The starting design is a nanobody (VHH) modeled against an HTH cro/C1-type domain-containing protein, of which the target sequence may be one domain.

Target: MGQGTLLFRASLGAVLRAERMRQSMTLRDLSARARVSLGYISEIERGQKEASSELLAALCEALDLPLSSVLRDVSDHVETQELALLPVPGLVERDLRAGDGDVVASAA

Starting nanobody: QVQLVESGGGLVQPGGSLRLSCAASGFTDDSYLLAWFRQAPGKEREGVSWLSGDGLFTTYVDSVKDRFTISRHNANNTVYLQMNMLKPEDTAIYYCAARERRQRTLRISSFKYWGQGTQVTVSS

A model of the two together, with the target as the first chain:
């Protein structure tokens, strides 16, 4: 299932768009600052293209944001989407993910 | 400590609208994910809508998508659920709930704070 891959691409796009709009920047403004084509940024914002690590770094710099802040926002967006995907008929508590991926944490 | 109080429920005809409010106290920042749940008579409680702690991201269960809107008004620390085009199947007690952001597991029990609920009845 490609649910996580689709969620990440869409979430990153939404975060970058929300931040650009919060700063009252047009796509043209961001394109000029990041030196990335306007069309490419537009496709990333709509979740239609992957952003390479280099491109993501350039966009963060152009938005004057640390990469860590962007990643935290992406995590928050993904979390809302994942919560909405929990099984509806079962209010039965279920751990859909083992801890933080640490085997020691799951043993506790 | 977080406390949540819902209001705005009532009786409405099909196709009508209501706005639910969730007054929150004890929030000092954007560290909580906020959600609306509902429970119809004889049914299990189900999620309806989710709002990220910073208010930037919203998600809805498919059955209410494009009809319901969740929002947060920081000045009065209140979360709203605007419900439009209401249907009889929307009849339920609606609960506001909060969980800390970035919980390590996806479980309903991670919602530690719950309101008392407000009744919404949609009937002709």
């Amino acid at each position: 299932m490609g649910q996580g891959t689709l969620l990440f691409r869409a979430s990153l796009g939404a975060v970058l768009r929300a931040e650009r709009m919060r700063q009252s920047m047009t796509l043209r403004d961001l394109s000029a600052r990041a030196r990335v084509s306007l069309g490419y940024i537009s496709e990333i914002e709509r979740g239609q293209k992957e952003a390479s690590s280099e491109l993501l770094a350039a966009l963060c710099e152009a938005l004057d944001l640390p990469l860590s802040s962007v990643l935290r926002d992406v995590s928050d967006h993904v979390e809302t989407q994942e919560l909405a995907l929990l099984p509806v008929p079962g209010l039965v508590e279920r751990d859909l993910r083992a801890g933080d991926g640490d085997v020691v944490a799951s043993a506790a | 400590q977080v406390q949540l109080v819902e209001s705005g429920g009532g009786l409405v005809q099909p196709g009508g609208s209501l706005r639910l409010s969730c007054a929150a106290s004890g929030f000092t920042d954007d560290s909580y994910l906020l959600a609306w749940f509902r429970q119809a008579p004889g049914k299990e409680r189900e999620g309806v809508s989710w709002l990220s702690g910073d208010g930037l991201f919203t998600t809805y269960v498919d059955s209410v998508k494009d009809r319901f809107t969740i929002s947060r008004h920081n000045a009065n620390n209140t979360v709203y659920l605007q419900m439009n085009m209401l249907k009889p199947e929307d009849t339920a007690i609606y609960y506001c709930a909060a969980r800390e952001r970035r919980q390590r597991t996806l479980r309903i029990s991670s919602f530690k704070y719950w309101g008392q609920g407000t009744q919404v009845t949609v009937s002709s």

All structures and effects on binding described here are computed, and none has been checked by experiment. Residues are numbered sequentially along each chain, without an antibody numbering scheme.

The nanobody sits mainly along an acidic target helix. In CDR2, D54 lies near target D73 and D76, F57 rests against target V15, D73 and H77, and T59 hydrogen-bonds to target T80 and Q81. From CDR3, R99 forms a salt bridge with target E79, while R101 and R102 pair with target D76. The binder's L33, W50, L106 and F111 gather around target L83. Each mutant is built on and compared with the best design so far, called the reference.

What does I108→Y do in CDR3?

It is predicted to strengthen binding, and the mutant becomes the reference. The isoleucine has no consistent partner, whereas the tyrosine, in a shifted pose, lies against target P89. Aromatic rings often sit well on proline, which may explain the gain.

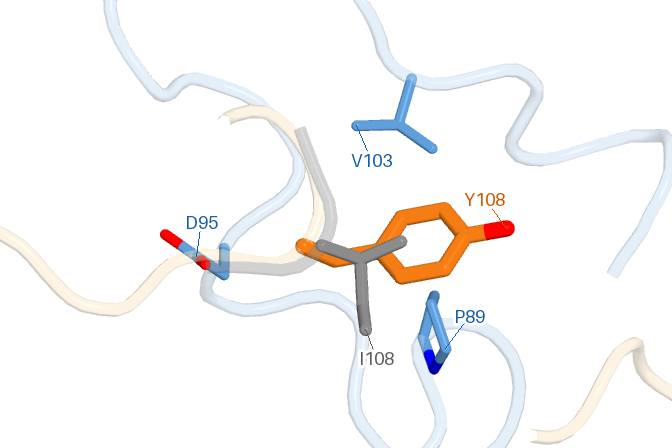
I108→Y near target P89, D95 and V103, with the old binder overlaid on the new pose (old side chain gray, new one orange, target residues blue). These views use one predicted model apiece and draw its polar contacts as dashes; a bond that most other predictions lack is treated as absent in the text.

How does D54→N fare in CDR2?

This mutant is predicted to bind better and is carried forward. Aspartate holds a negative charge close to target D73 and D76. Asparagine, similar in size but neutral, hydrogen-bonds to both and rests against target D76, so the substitution probably turns repulsion into attraction.

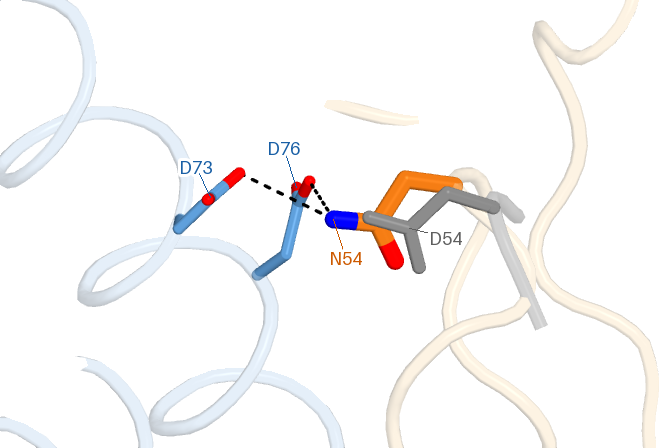
D54→N beside target D73 and D76.

What happens with L51→F + R101→L, in CDR2 and CDR3?

The pair is predicted to weaken binding greatly, and the reference stands. Beforehand, L51 only grazes target T80 and R101 forms a salt bridge with target D76; afterward, the nanobody cannot be placed reliably. Losing that charge pair is a plausible cause, though the bulkier phenylalanine may contribute.

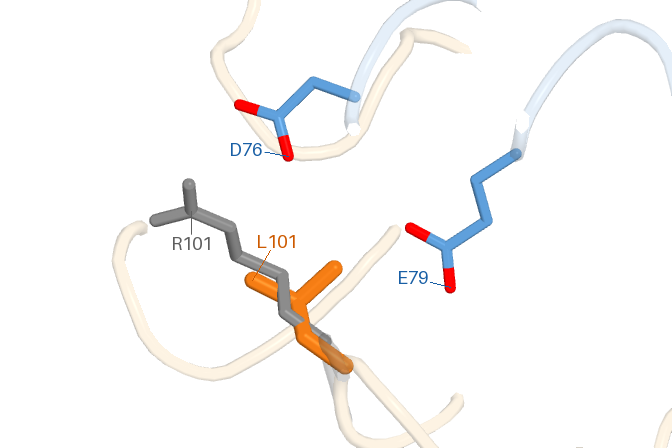
R101→L near target D76 and E79, with the mutant overlaid on the earlier pose.

And L33→W + W50→Y + N54→H, across CDR1 and CDR2?

By the model, this mutant is far less likely to bind, so it is dropped. In the reference, L33 touches target E79, T80 and L83, W50 covers target L83 and A84, and N54 hydrogen-bonds to target D73 and D76. The mutant has no dependable pose. Reshaping these closely fitted side chains may spoil the fit, but none can be singled out.

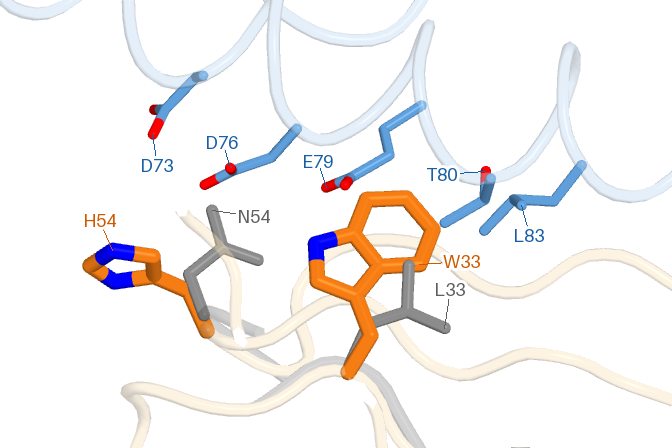
L33→W and N54→H overlaid on the earlier pose, with target D73, D76, E79, T80 and L83.

What comes of L56→K + R102→G, in CDR2 and CDR3?

Together they are predicted to be advantageous, and both enter the reference. L56 only brushes target R22, while K56 forms a salt bridge with target D73. R102, by now in marginal contact with target R72 and E79, gives way to a glycine whose backbone hydrogen-bonds to target E79. The pose shifts, and W50 gains contact with target T80. Both the added charge pair and the removal of a positive charge near target R72 could help.

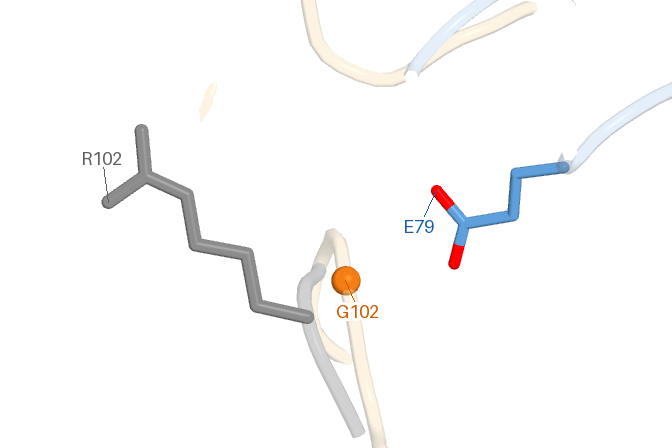
R102→G beside target E79, with the old binder overlaid on the new pose.

Does R107→S in CDR3 change anything?

It is predicted to be tolerated, with no clear gain, and is not adopted. Either side chain merely skims target L86, suggesting that the position contributes little. The pose moves, and L33 and W50 lose contact with target T80 at no evident cost.

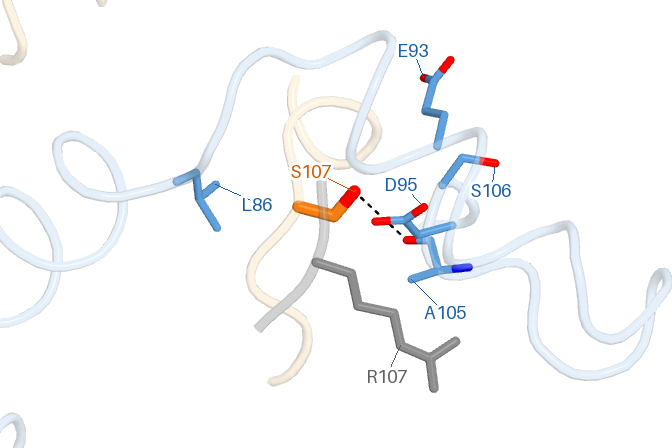
R107→S with target L86, E93, D95, A105 and S106.

How does L51→F + T59→E + L106→R compare?

It is predicted to bind worse and is set aside. In CDR3, L106 lies against target E82, L83 and L86, whereas arginine finds no lasting partner. In CDR2, F51 loses a faint contact with target T80, and E59 keeps the hydrogen bond to target Q81 but trades target T80 for A84. As the pose shifts, N54 and K56 gain contacts while W50 and S52 lose some. The lost hydrophobic contact at binder position 106 is a reasonable, unproven explanation.

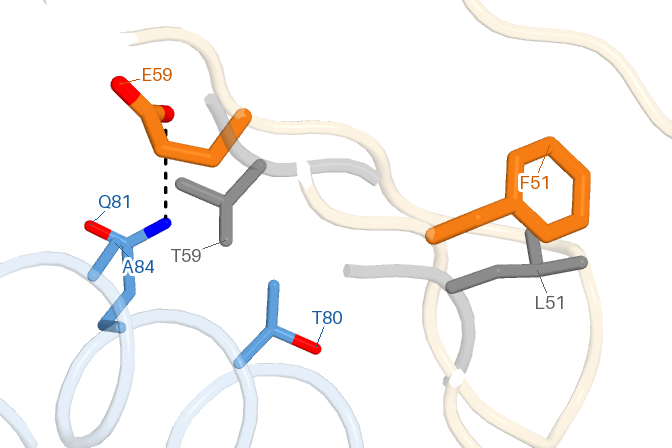
T59→E and L51→F with target T80, Q81 and A84.

What is the effect of T105→E in CDR3?

Predicted binding stays about level, and the reference is unchanged. Although the pose shifts, neither threonine nor glutamate engages the target steadily, so the added charge seems to have little to act on.

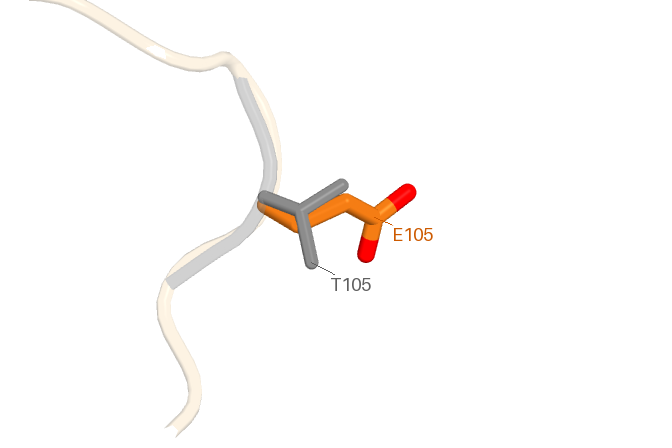
T105→E, with no target residue close enough to draw.

What about F57→H + K112→W, in CDR2 and CDR3?

The combination is predicted to be damaging and is not kept. Histidine hydrogen-bonds to target D73 and still touches target D76 and H77, but lacks phenylalanine's contact with target V15. W112 reaches target L83, where lysine had no regular contact, and Y108 also engages that leucine in the altered pose. Meanwhile, K56 loses its salt bridge, T59 its close fit with target T80, and R99 its contact with target L83. The new interactions apparently do not repay these losses.

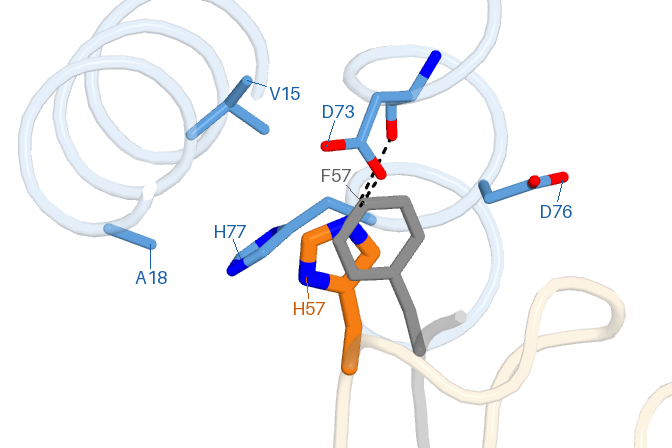
F57→H among target V15, A18, D73, D76 and H77.

Where does E100→L + Q103→A + R107→S, all in CDR3, lead?

The mutant is more likely to bind, by the model, and becomes the reference. Before and after, binder positions 100 and 103 only graze target E79, and position 107 only grazes target L86. The pose shifts, with R99 settling against target E79 and L33 leaving target T80. These contacts explain little. Removing a negative charge near the acidic helix might help, and R107→S alone made no clear difference earlier.

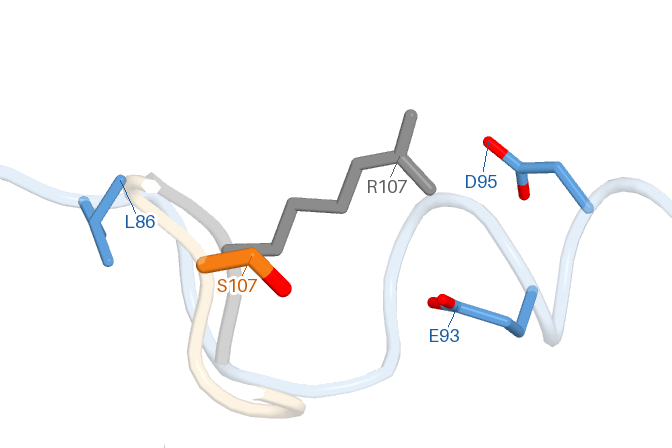
R107→S with target L86, E93 and D95.

How does the design respond to L33→H + L106→Y, in CDR1 and CDR3?

It is predicted to bind far worse, so both leucines stay. H33 hydrogen-bonds to target E79 and touches target D76 but gives up target L83. Y106 retains target E82 while losing target L83 and L86. In the shifted pose, Y108 gains a hydrogen bond to the backbone of target P87, but S52, N54 and T59 lose contacts along the helix. Uncovering the target's leucines probably costs more than the polar additions return.

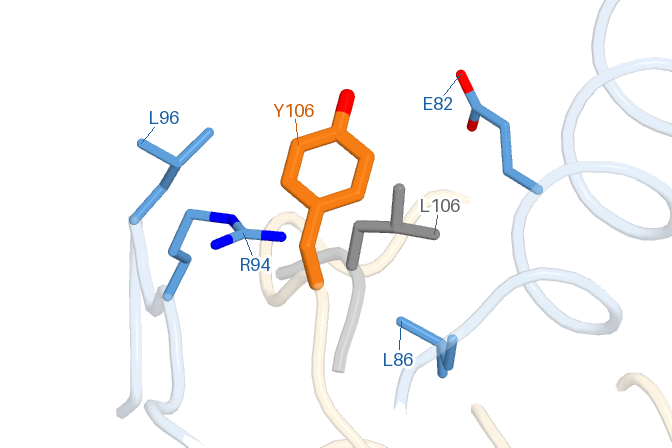
L106→Y near target E82, L86, R94 and L96, with the old binder overlaid on the new pose.

What follows from R99→N + G102→Y + Y108→M in CDR3?

These substitutions are predicted to weaken binding sharply and are discarded. The short, neutral N99 loses arginine's salt bridge to target E79 and scarcely reaches target L83. M108 keeps tyrosine's contact with target L86 but not P89. Y102 preserves the backbone hydrogen bond to target E79 despite a shift in pose, so the visible losses point to the other substitutions without separating them.

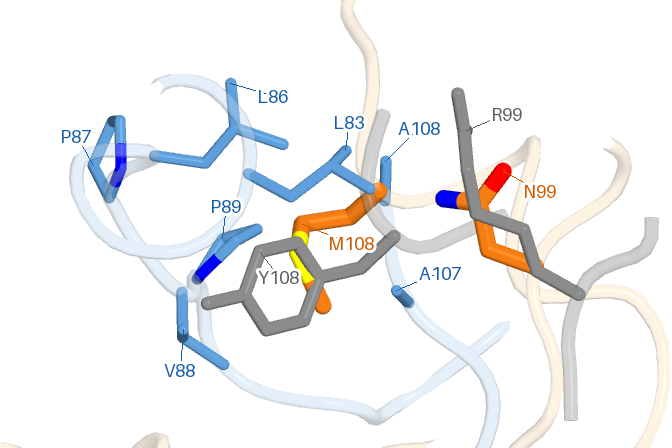
Y108→M and R99→N with target L83, L86, P87, V88 and P89.

What does D29→I + L34→M + K112→A do?

The set is predicted to be tolerated, without displacing the reference. Neither the CDR1 positions, 29 and 34, nor CDR3 position 112 holds a steady contact before or after, which fits the neutral result. A shift in pose returns L33 to target T80.

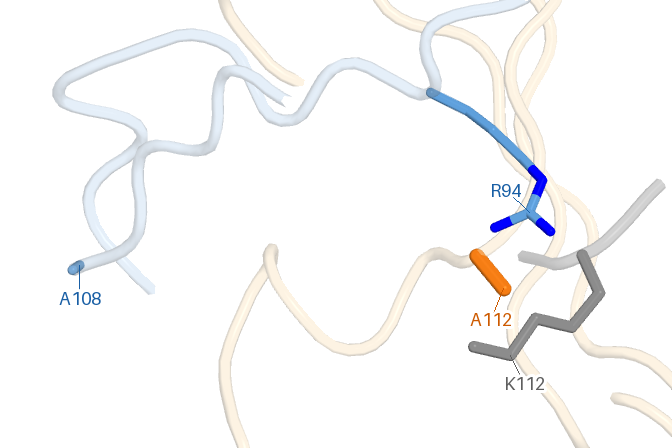
K112→A with target R94 and A108.

And F57→I + T59→E + R101→Y, in CDR2 and CDR3?

By the model, binding becomes much less likely, and the mutant is rejected. It has no trustworthy pose from which to read new contacts. The substitutions remove the ring lying against target V15 and H77, the hydroxyl side chain at target T80 and Q81, and the charge paired with target D76. Any of these could matter.

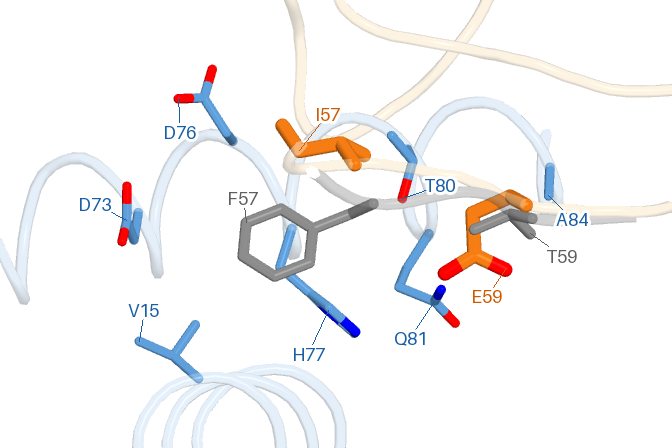
F57→I and T59→E overlaid on the earlier pose, with target V15, D73, D76, H77, T80, Q81 and A84.

How does D29→I + L33→V fare in CDR1?

It is predicted to bind about as well as the reference, which is retained. Binder position 29 remains out of steady contact, and valine touches target E79 and L83 as leucine does, although T59 fits less closely against target T80 in the new pose. A smaller aliphatic side chain seems sufficient at binder position 33.

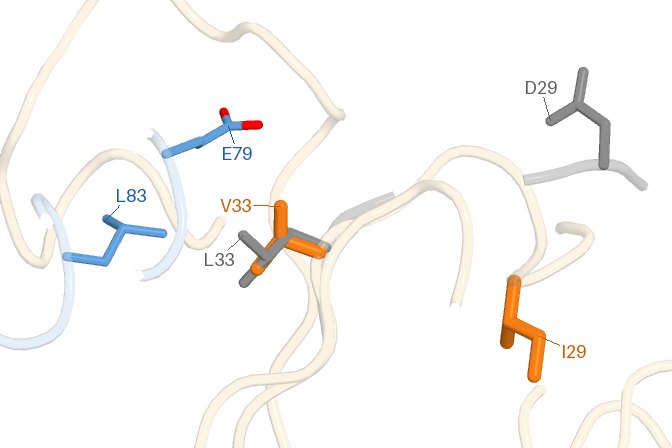
L33→V and D29→I with target E79 and L83, the old binder overlaid on the new pose.

What results from F57→E + G102→V, in CDR2 and CDR3?

The pair is predicted to be severely damaging and is left behind. Glutamate loses the contact with target V15 and brings a negative charge close to target D73. Valine lacks glycine's backbone hydrogen bond to target E79, perhaps because its branching restricts the loop. The pose also shifts, loosening N54 against target D76 and R99 against target E79. Either substitution could be responsible.

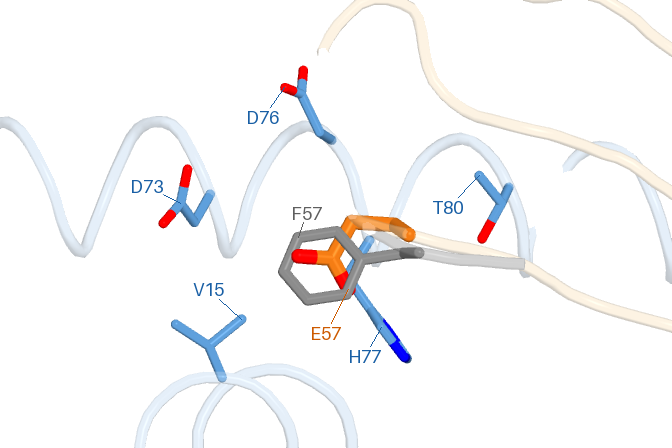
F57→E among target V15, D73, D76, H77 and T80.

What does S52→R do in CDR2?

It is predicted to weaken binding greatly, so serine stays. Serine rests against target D76; arginine keeps that contact and adds salt bridges to target D76 and E79. However, the pose shifts, and N54 loses its hydrogen bonds to target D73 and D76 along with its close fit. The long side chain probably displaces its neighbor, outweighing the favorable charge.

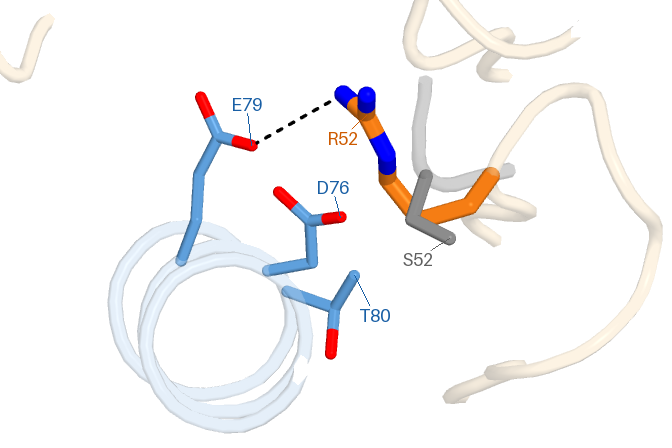
S52→R beside target D76, E79 and T80.

How does F57→V in CDR2 compare?

This mutant is predicted to bind much worse and is not adopted. Valine still touches target D76 and H77 but no longer reaches target V15 or D73. With the change in pose, K56 approaches the like-charged target R22, and N54 sits less snugly on target D76. Because this substitution stands alone, it suggests that the large nonpolar ring matters, consistent with the mutants carrying histidine, isoleucine or glutamate here.

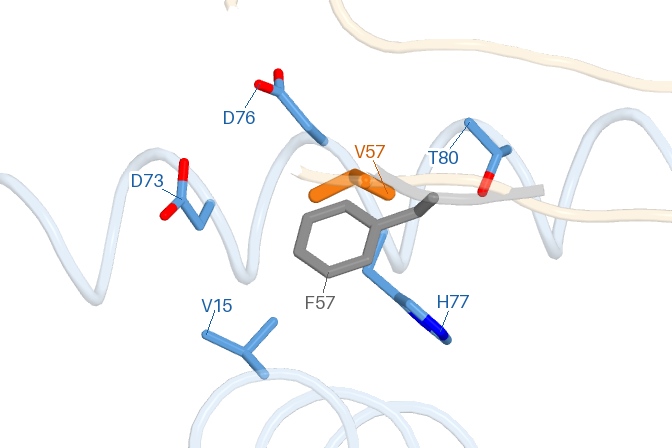
F57→V among target V15, D73, D76, H77 and T80.

What happens with S31→N in CDR1?

It is predicted to leave binding essentially unchanged, and the reference stands. The pose moves, but neither small polar side chain makes a lasting contact with the target.

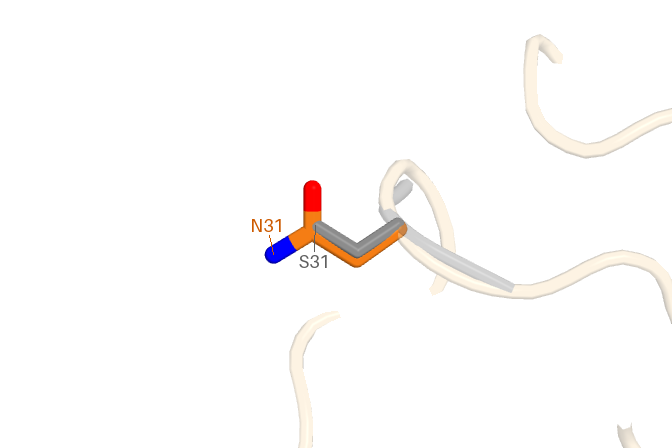
S31→N with the old binder overlaid on the new pose and no target residue close enough to draw.

Which design comes out best overall?

It carries D54→N + L56→K + E100→L + R102→G + Q103→A + R107→S + I108→Y. It is predicted to bind far better than the starting nanobody, and its interface is modeled with confidence.

Its sequence: QVQLVESGGGLVQPGGSLRLSCAASGFTDDSYLLAWFRQAPGKEREGVSWLSGNGKFTTYVDSVKDRFTISRHNANNTVYLQMNMLKPEDTAIYYCAARLRGARTLSYSSFKYWGQGTQVTVSS

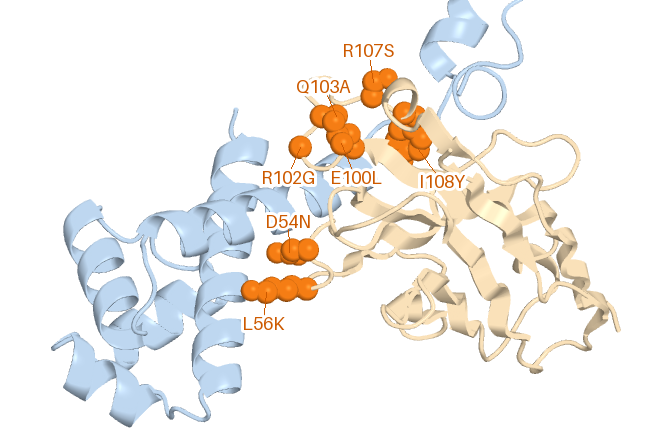
The whole final complex, with the target pale blue, the binder pale orange and the side chains that differ from the start as orange spheres.

What does this target want from a binder?

Opposite target D73, D76 and E79, the predictions favor hydrogen-bond donors and well-placed positive charges: the binder's neutral N54, together with K56, R99 and R101. A small S52 appears to leave room for this arrangement, while the G102 backbone and T59 add hydrogen bonds along the helix. The predictions also favor nonpolar cover: F57 reaching target V15, an aliphatic residue at binder position 33 joining W50, L106 and F111 around target L83, and Y108 against target L86 and P89. Single substitutions support the choices at binder positions 52, 54, 57 and 108; the others rest on combined changes or contacts alone.

They disfavor acidic side chains beside the target's aspartates, a smaller or polar replacement for F57, polar replacements for L33 and L106, and removal of the salt-bridging R99 or R101. Even a complementary charge can be costly where it seems too bulky, as at binder position 52. Binder positions 29, 31, 34 and 105, which make no steady contact, accept the substitutions tried with little predicted effect.